# A minibinder against a LuxR-type regulator

The binder covered a mostly helical surface on a LuxR C-terminal-related transcriptional regulator from the Rhizobium/Agrobacterium group. Arginines and lysines gave this surface a largely positive character, while a valine and a tyrosine formed a small hydrophobic patch.

Target sequence: MSLKILQIRPKSSGELEEMEPAPTDMSSMSVANELATLTKREKDVLRLIVQGRSAKEAAVDLAVSKRTIEVHRYNAMKKLRAKNTAQIAFRYASQLLASN

Starting binder, 87 residues: SEEEEELTIAELYELALEILEQLKNEDVAKIAKRWLRAAEDASPEEQIETARKIKEIIEKHPDGNEDVREDIDSVIDALIDLLEEEQ

Structure prediction before any mutation:
Amino acid sequence: MSLKILQIRPKSSGELEEMEPAPTDMSSMSVANELATLTKREKDVLRLIVQGRSAKEAAVDLAVSKRTIEVHRYNAMKKLRAKNTAQIAFRYASQLLASN
Amino acid sequence: SEEEEELTIAELYELALEILEQLKNEDVAKIAKRWLRAAEDASPEEQIETARKIKEIIEKHPDGNEDVREDIDSVIDALIDLLEEEQ
């Protein structure tokens, strides 16, 4: 008889008490902490980018030059240690879109 | 991405001068532009120190255009980053 199924369920043998639920909670809080390092303008730019706006379209929306958009994106990506906008969208879209 | 918009130090100087024109505080804008133009011909270390002084004067003199202040602050940050990479 295998007790594996019963022991897989949160058995008292420390699976919950010894487990580190912090990694899951830490991931959500880590994303929020990372986004907190961004300025308002940087968040505005990234929010438009994850909505699929080009830099040219975002420039119109924010009434700045396209190069100003690119600077905000550059600084935000450096702060977030992101190599491209796909990583931004993957990691941060839900928090960016939830904040206004 | 590289294919469209690699930022260069020269472009960041031009962009900073352009954004500084939009500050409501004309005295701060004039001083910052003069410092920035003079720094462009100086050593990278002097350029970085001047860029930091410009951030300080803009921060100490709040302007009704907070978006413009963040825009110029961001351009100066990128300028410092690129200057530090060139050293």
């Amino acid at each position: 008889m295998s007790l594996k199924i019963l022991q897989i369920r949160p058995k008292s043998s420390g699976e919950l008490e010894e487990m580190e639920p912090a990694p899951t909670d830490m991931s959500s809080m880590s994303v929020a902490n990372e986004l907190a390092t961004l300025t308002k303008r940087e968040k505005d730019v990234l929010r438009l980018i994850v909505q699929g706006r080009s830099a040219k379209e975002a420039a119109v929306d924010l009434a700045v030059s396209k190069r100003t958009i690119e600077v905000h994106r550059y600084n935000a990506m450096k702060k977030l240690r992101a190599k491209n906008t796909a990583q931004i969208a993957f990691r941060y879209a839900s928090q960016l879109l939830a904040s206004n | 991405s590289e294919e469209e918009e690699e930022l260069t130090i020269a472009e960041l100087y031009e962009l900073a001068l352009e954004i500084l024109e939009q500050l409501k505080n004309e005295d701060v804008a004039k001083i910052a532009k003069r410092w920035l133009r003079a720094a462009e011909d100086a050593s990278p270390e002097e350029q970085i120190e001047t860029a930091r002084k410009i951030k300080e004067i803009i921060e100490k003199h709040p302007d009704g255009n907070e978006d413009v202040r963040e825009d110029i602050d961001s351009v100066i940050d990128a300028l410092i980053d690129l200057l530090e990479e060139e050293q």

The binder's fourth helix ran from target Arg41, past His72 and Asn75, to Lys78. Its first helix met target Arg67, and the preceding loop lay against target Val71 and Tyr74. Each design was compared with the parent sequence, meaning the best one so far, and its mutations were kept only if it improved on that parent. All structures and binding effects here are a model's plausible estimates, not measurements.

## The fourth helix and the neighbouring loop

The design Glu49→Arg/Asn65→Pro/Asp81→Glu was predicted to bind worse. Binder positions 49 and 65 made no lasting contact before or after. Glu81 still lay against target Tyr74, and its longer side chain reached Lys78 to form a salt bridge. These contacts did not explain the decline.

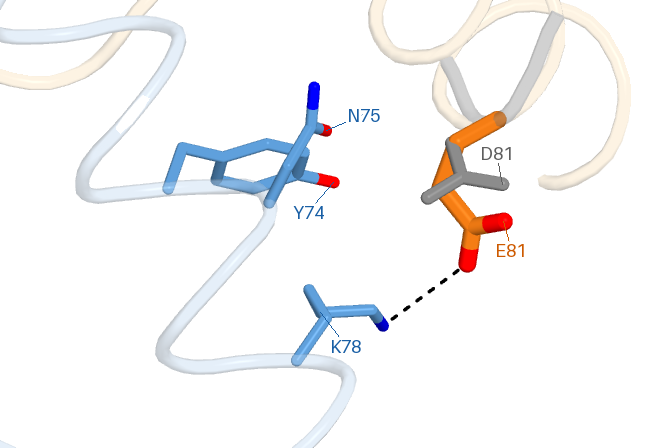
Asp81→Glu beside target Tyr74, Asn75 and Lys78, with the old side chain gray, the new one orange and target residues blue. These views use one predicted model apiece and draw its polar contacts as dashes; the description keeps to bonds found in a majority of the models.

With Glu5→His/Asp67→Phe/Asp71→Lys, predicted binding was far worse, and the binder could not be placed reliably. In the parent sequence, Glu5 paired with target Lys66, while Asp67 and Asp71 both met target Arg41. Removing these acids and setting a lysine near the arginine probably spoiled the match of charges.

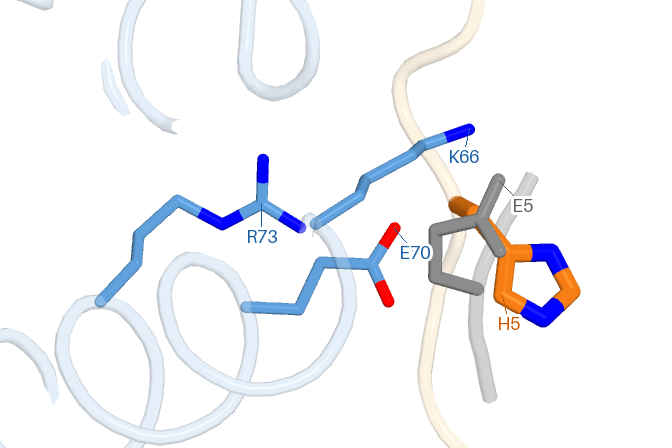
Glu5→His with target Lys66, Glu70 and Arg73.

Asp71→Ser/Asp77→Thr was also predicted to bind far worse. Binder Asp71 had formed a salt bridge with target Arg41, hydrogen-bonded to His72 and rested on Thr68, whereas the short, neutral serine only grazed the last two. Binder position 77 hardly reached the target in either form, so losing Asp71 was the likelier cause.

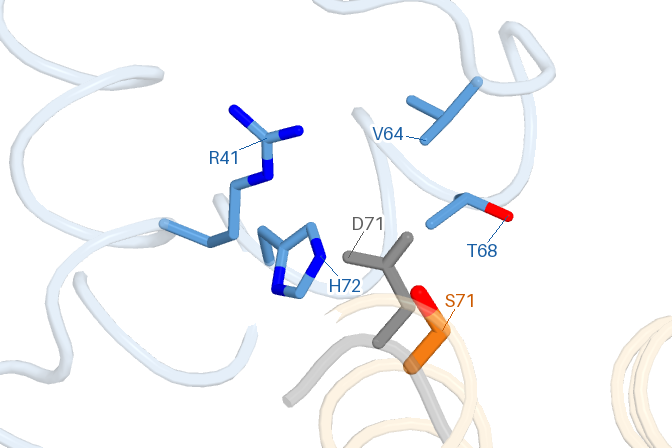
Asp71→Ser among target Arg41, Val64, Thr68 and His72.

Leu7→Trp/Glu70→Gln gave worse predicted binding. Tryptophan covered target Glu70, Val71 and Tyr74, as leucine had. Glutamine kept the hydrogen bond to the backbone of target Arg41 and added one to that of Lys40. The contacts offered no clear reason for the loss.

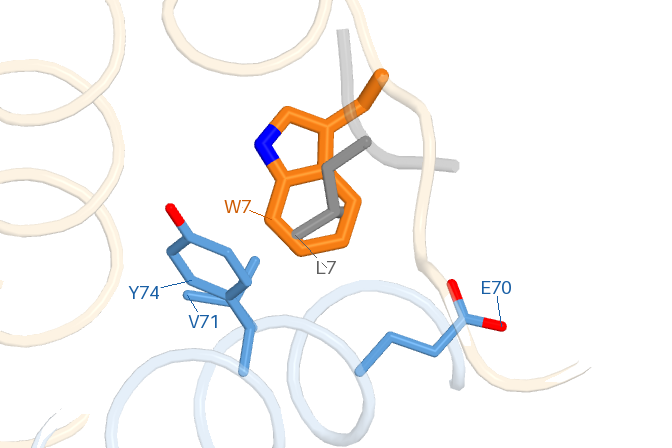
Leu7→Trp against target Glu70, Val71 and Tyr74.

The design Val75→Ala/Glu85→Tyr was predicted to bind about as well as the parent sequence. Alanine nearly lost touch with target Val71, although binder Leu15 now met that residue, perhaps compensating. Tyrosine gave up the salt bridge to target Lys78, which suggested that this peripheral pair was dispensable.

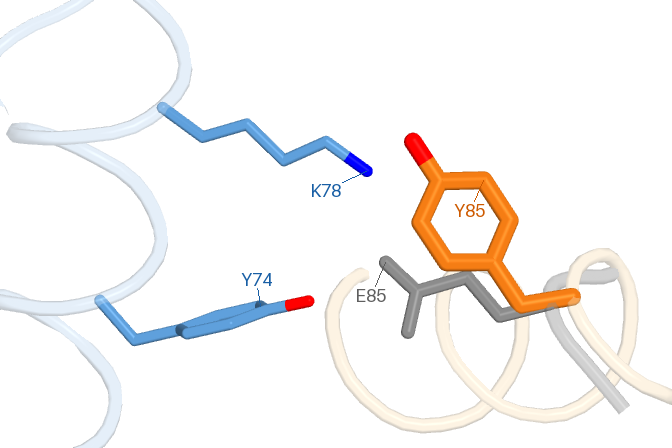
Glu85→Tyr near target Tyr74 and Lys78.

## Around target Arg41 and His72

For Asp67→Asn/Glu70→Lys/Ala78→Gly, the prediction was far worse binding, with no dependable arrangement of the complex. Both binder acids had rested on target Arg41, and Ala78 on target Tyr74. Lysine may have been repelled by this basic region, while glycine removed a packing methyl group and may have loosened the helix.

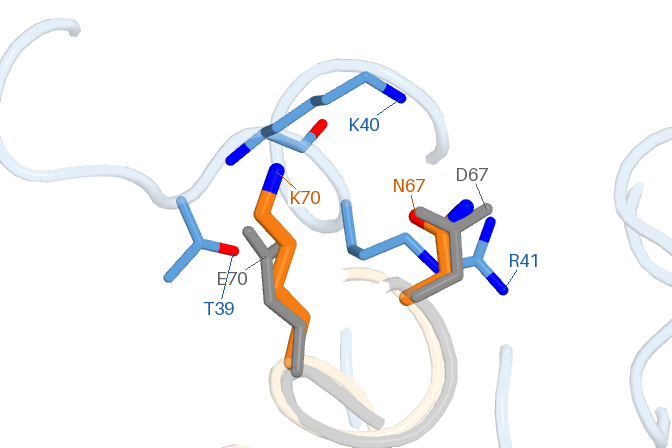
Glu70→Lys and Asp67→Asn, overlaid on the parent's pose, with target Thr39, Lys40 and Arg41.

Leu15→Asp/Asp71→Thr/Ser74→Thr was predicted to bind far worse, and its position on the target was uncertain. It replaced the leucine lying on target Arg67, removed the acid paired with Arg41, and added a branch to the serine that had hydrogen-bonded to His72 and Asn75. Any of these could have contributed, though the loss of binder Asp71 was a recurring suspect.

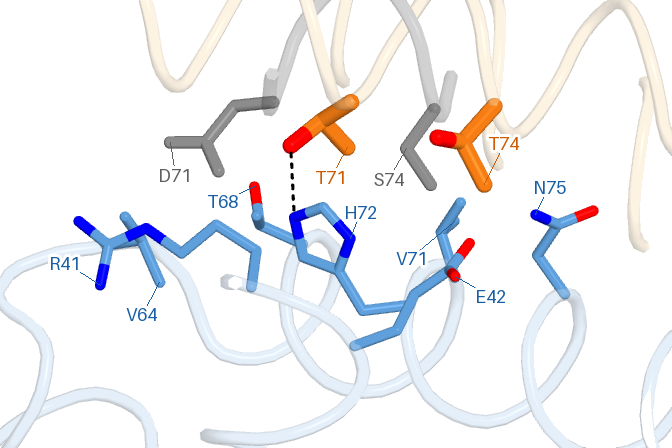
Ser74→Thr and Asp71→Thr facing target Arg41, Thr68, Val71, His72 and Asn75.

The pair Glu70→Asp/Asp81→Glu made predicted binding far worse, despite preserving charge. Binder Asp70 kept the packing and backbone hydrogen bond at target Arg41, while Glu81 left target Tyr74 for a salt bridge with Lys78. Such modest shifts did not account for so large a drop.

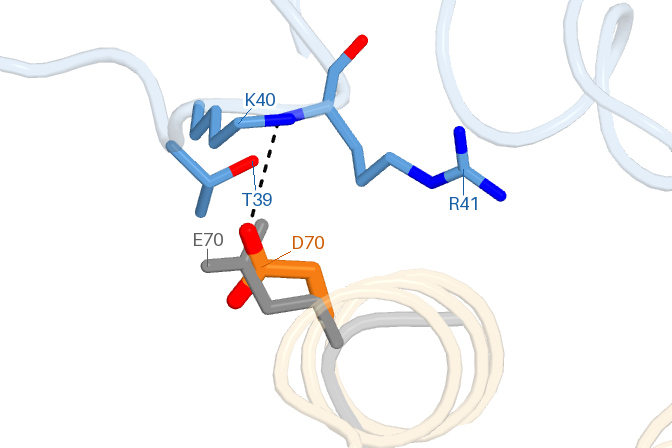
Glu70→Asp beside target Thr39, Lys40 and Arg41.

## Along target Arg67, Val71 and Tyr74

Glu5→Gly/Glu14→Asp/Ala32→Ile left predicted binding essentially unchanged. Glycine lost the salt bridge to target Lys66, but also ended a close approach to the like-charged target Glu70, so the effects may have cancelled. Binder positions 14 and 32 had no stable contact in either version.

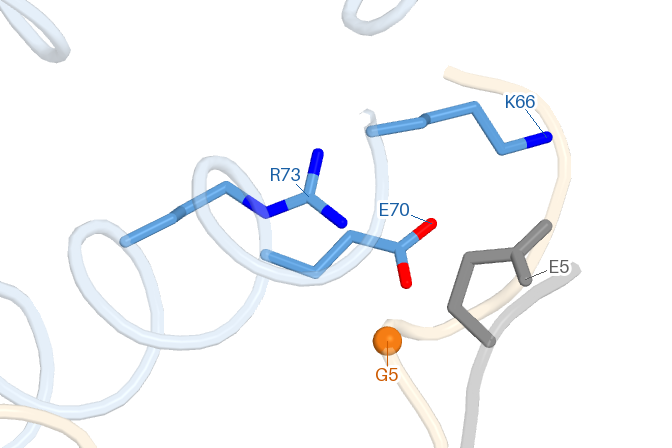
Glu5→Gly near target Lys66, Glu70 and Arg73.

A binder carrying Ile19→Phe/Ala78→His was predicted to bind worse. Phenylalanine settled on target Thr68, which isoleucine had only brushed, and histidine stayed against target Tyr74. However, binder Leu7 shifted from target Glu70 and Val71 toward Arg67. The added bulk may have cost more in existing packing than it supplied.

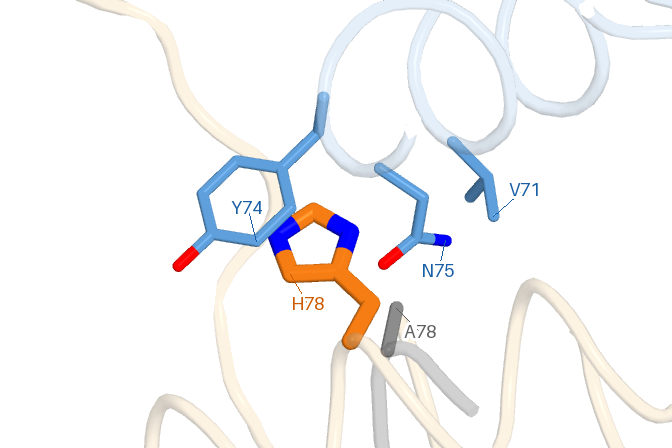
Ala78→His with target Val71, Tyr74 and Asn75.

Predicted binding was likewise worse for Asp67→Gly/Ala78→Arg. Glycine surrendered most of the contact with target Arg41. Arginine added a hydrogen bond to target Tyr74, but binder Leu7 moved to target Arg67, leaving Glu70, Val71 and Tyr74. The new polar bond apparently could not repay those losses.

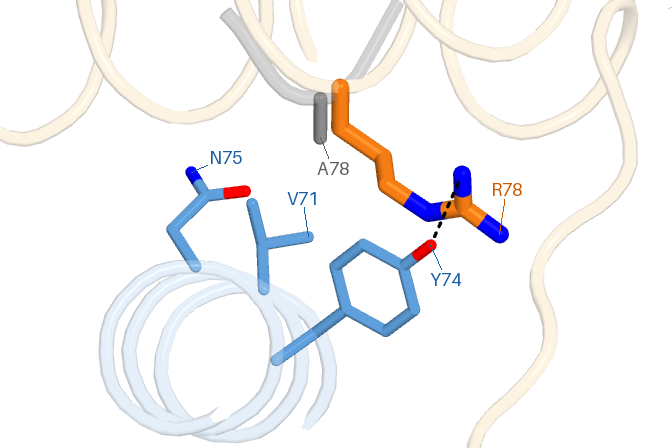
Ala78→Arg with target Val71, Tyr74 and Asn75.

Glu4→Met/Glu11→Phe/Asp67→Leu was predicted to bind far worse. Methionine gained contact with target Arg73, and leucine remained on Arg41. Phenylalanine traded a salt bridge with target Arg67 for packing and a backbone hydrogen bond, while binder Glu14 and Glu18 took over the charge pairing. Removing three acids opposite a basic surface plausibly hurt, as may the departure of binder Leu7 from target Glu70 and Val71.

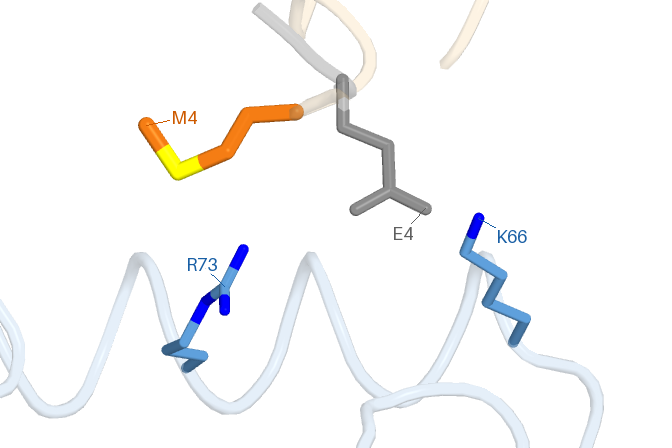
Glu4→Met near target Lys66 and Arg73.

With Leu7→Arg/Asp81→Glu, the binder was predicted to bind far worse. Both new side chains hydrogen-bonded to target Tyr74, and Glu81 again paired with target Lys78. Yet arginine lacked leucine's packing on target Glu70 and Val71, suggesting that a charged residue was a poor cover for this patch.

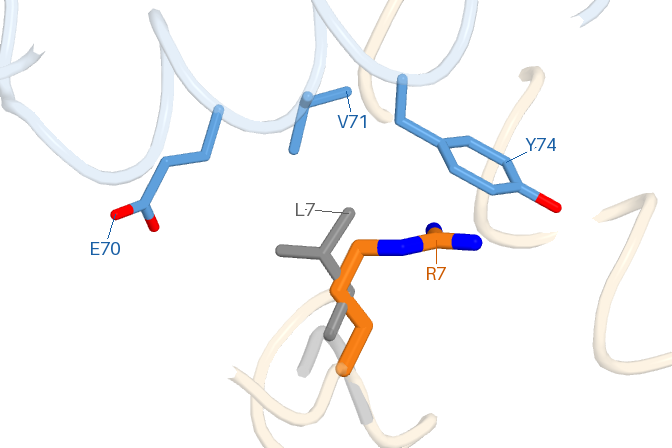
Leu7→Arg beside target Glu70, Val71 and Tyr74.

The design Leu7→Phe/Gly64→Glu/Glu70→Leu was predicted to bind better and became the parent sequence. Phenylalanine kept target Glu70, Val71 and Tyr74 covered while also reaching Arg67, which gained a hydrogen bond to the backbone of binder Glu6. Binder Leu70 gave up a hydrogen bond but spread across target Thr39, Lys40 and Arg41, whose side chains offer nonpolar carbon as well as polar groups. Glu64 in the binder made no persistent contact. Broader packing probably explained the gain, though no mutation was tested alone.

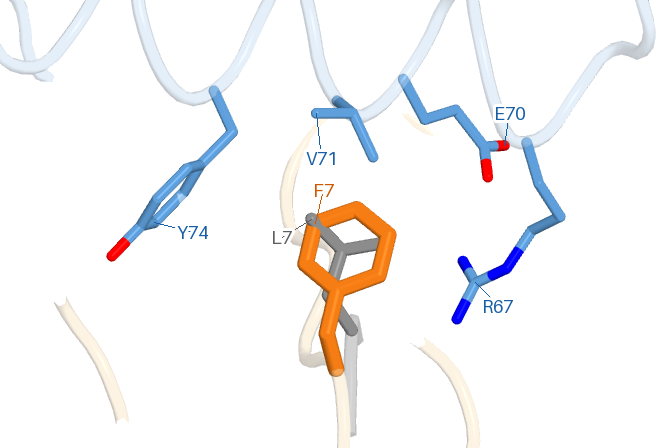
Leu7→Phe against target Arg67, Glu70, Val71 and Tyr74.

## The centre of the interface

Glu3→Asp/Leu15→Met/Ser74→Met was predicted to bind far worse than this new parent. The shorter acid lost a hydrogen bond to target Thr85, and Met15 touched target Val71 as well as Arg67. Met74 replaced serine's side-chain hydrogen bonds with bulk against target Val71, His72 and Asn75, possibly crowding the two helices.

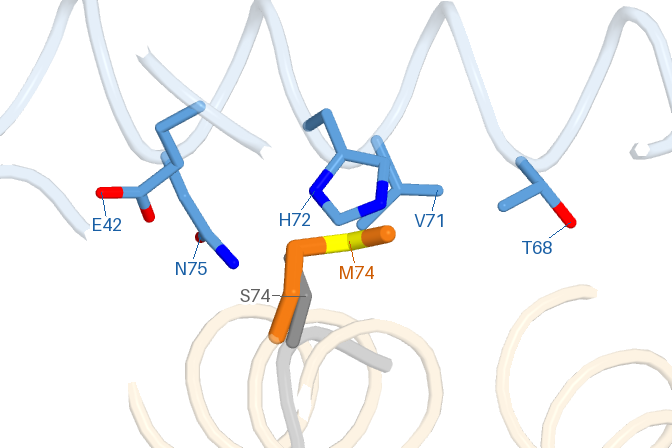
Ser74→Met facing target Thr68, Val71, His72 and Asn75.

Far worse binding was also predicted for Phe7→Met/Leu15→Val/Leu82→Ile. Methionine lost the ring's contact with target Tyr74, although isoleucine now packed there, and valine remained on target Arg67. Binder Glu6 lost its backbone bond to that arginine, and Leu70 slipped off target Thr39. Hydrophobic character alone seemed insufficient without a matching shape.

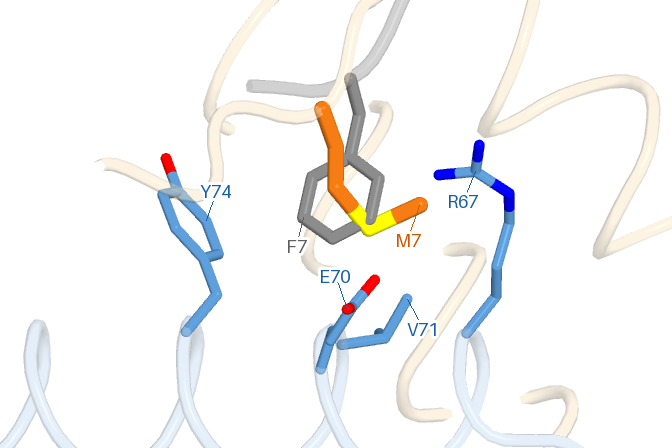
Phe7→Met with target Arg67, Glu70, Val71 and Tyr74.

Ser74→Gly/Ala78→Val was predicted to bind better, and both mutations were carried forward. Glycine gave up serine's side-chain hydrogen bonds to target His72 and Asn75 but kept the backbone bond to Asn75. Valine reached target Val71 as well as Tyr74, where alanine had met only the tyrosine. Trimming one position while enlarging another a helical turn away may have improved the fit, though their separate contributions were unknown.

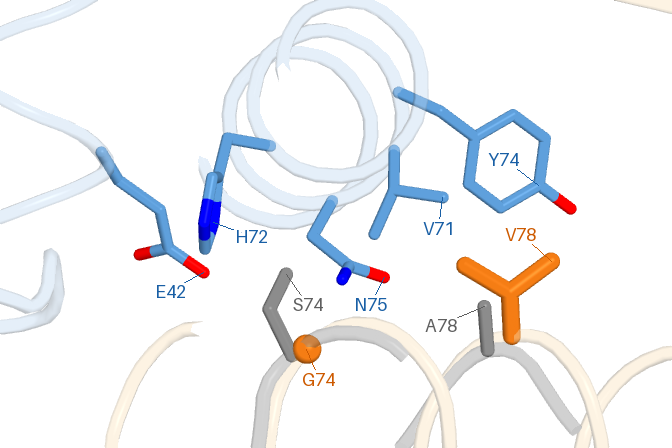
Ser74→Gly and Ala78→Val opposite target Val71, His72, Tyr74 and Asn75.

## The flanks of the interface

Glu5→Lys/Val78→Tyr made little difference to predicted binding and was not kept. Lysine lost the salt bridge that Glu5 made to target Arg73 in this parent, but removed the like-charge approach to target Glu70. Tyrosine retained valine's partners, while binder Phe7 left target Tyr74. Binder Glu18 replaced Glu11 in pairing with target Arg67, and these exchanges seemingly balanced.

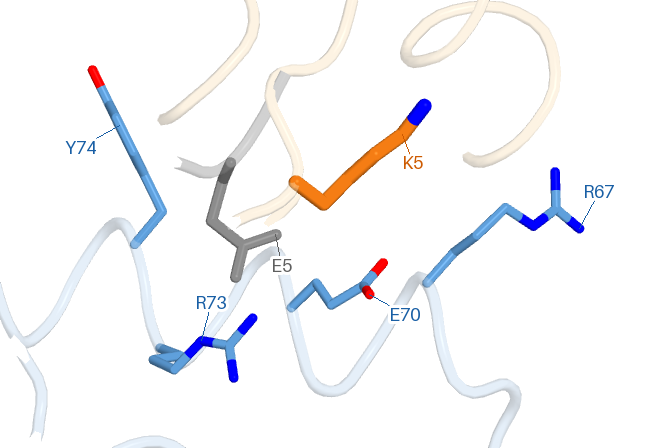
Glu5→Lys near target Arg67, Glu70, Arg73 and Tyr74.

The design Ile19→Glu/Leu70→Tyr/Asp71→Ser was predicted to bind far worse. Glutamate gained a hydrogen bond to target Thr68, and tyrosine covered the same residues as leucine. Serine, however, lost the salt bridge to target Arg41 and the hydrogen bond to His72, and binder Val78 came away from target Val71. The missing aspartate was again the most plausible cause.

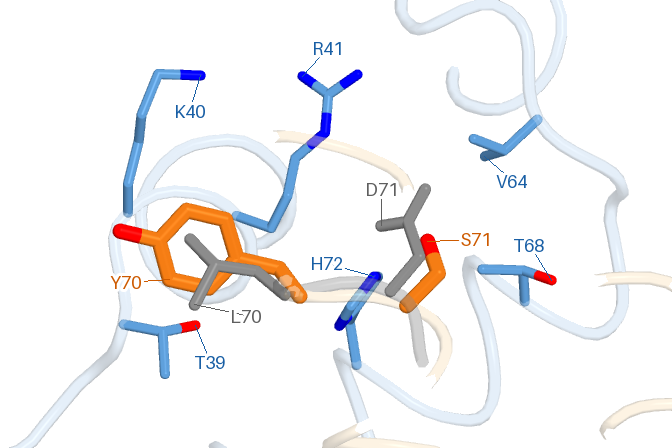
Leu70→Tyr and Asp71→Ser with target Thr39, Lys40, Arg41, Thr68 and His72.

## The interface as a whole

The best design carried Leu7→Phe/Gly64→Glu/Glu70→Leu/Ser74→Gly/Ala78→Val. It was predicted to bind far better than the starting binder, and its interface was modelled with confidence.

Final sequence: SEEEEEFTIAELYELALEILEQLKNEDVAKIAKRWLRAAEDASPEEQIETARKIKEIIEKHPDENEDVRLDIDGVIDVLIDLLEEEQ

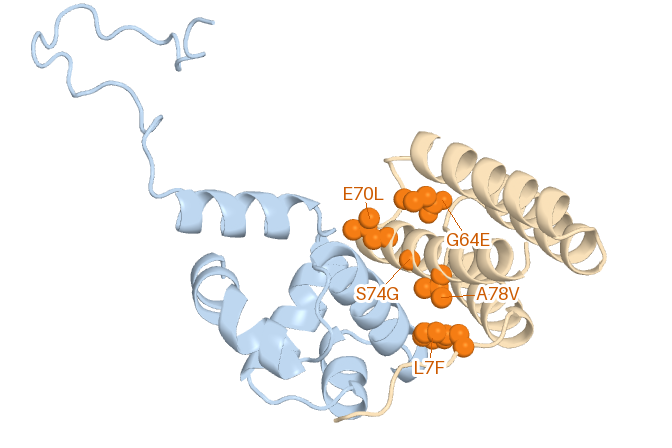
The final complex, with the target pale blue, the binder pale orange and side chains that differ from the start as orange spheres.

The predictions favored a binder that combined well-placed acids with closely fitted hydrophobic groups, although each preference was inferred from mutations made together. The clearest was for aspartate at binder position 71, joining target Arg41 and His72: every design that replaced it was predicted to bind far worse. Binder Asp67 supported it by pairing with target Lys40 and Arg41, while Glu11 and Asp81 met target Arg67 and Lys78, respectively.

For packing, the favored binder had phenylalanine at position 7 and valine at 78 over target Val71 and Tyr74, leucine at 15 on target Arg67, and leucine at 70 along target Thr39 to Arg41. Binder position 74 appeared best kept very small, whereas 5 and 85 tolerated change.

The predictions argued against removing acids or adding positive charge near target Arg41. In the binder, they also disfavored designs with a larger residue at 74, glutamate at 81, or histidine or arginine at 78. Extra hydrogen bonds and salt bridges did not rescue designs in which binder residue 7 had drawn away from target Val71.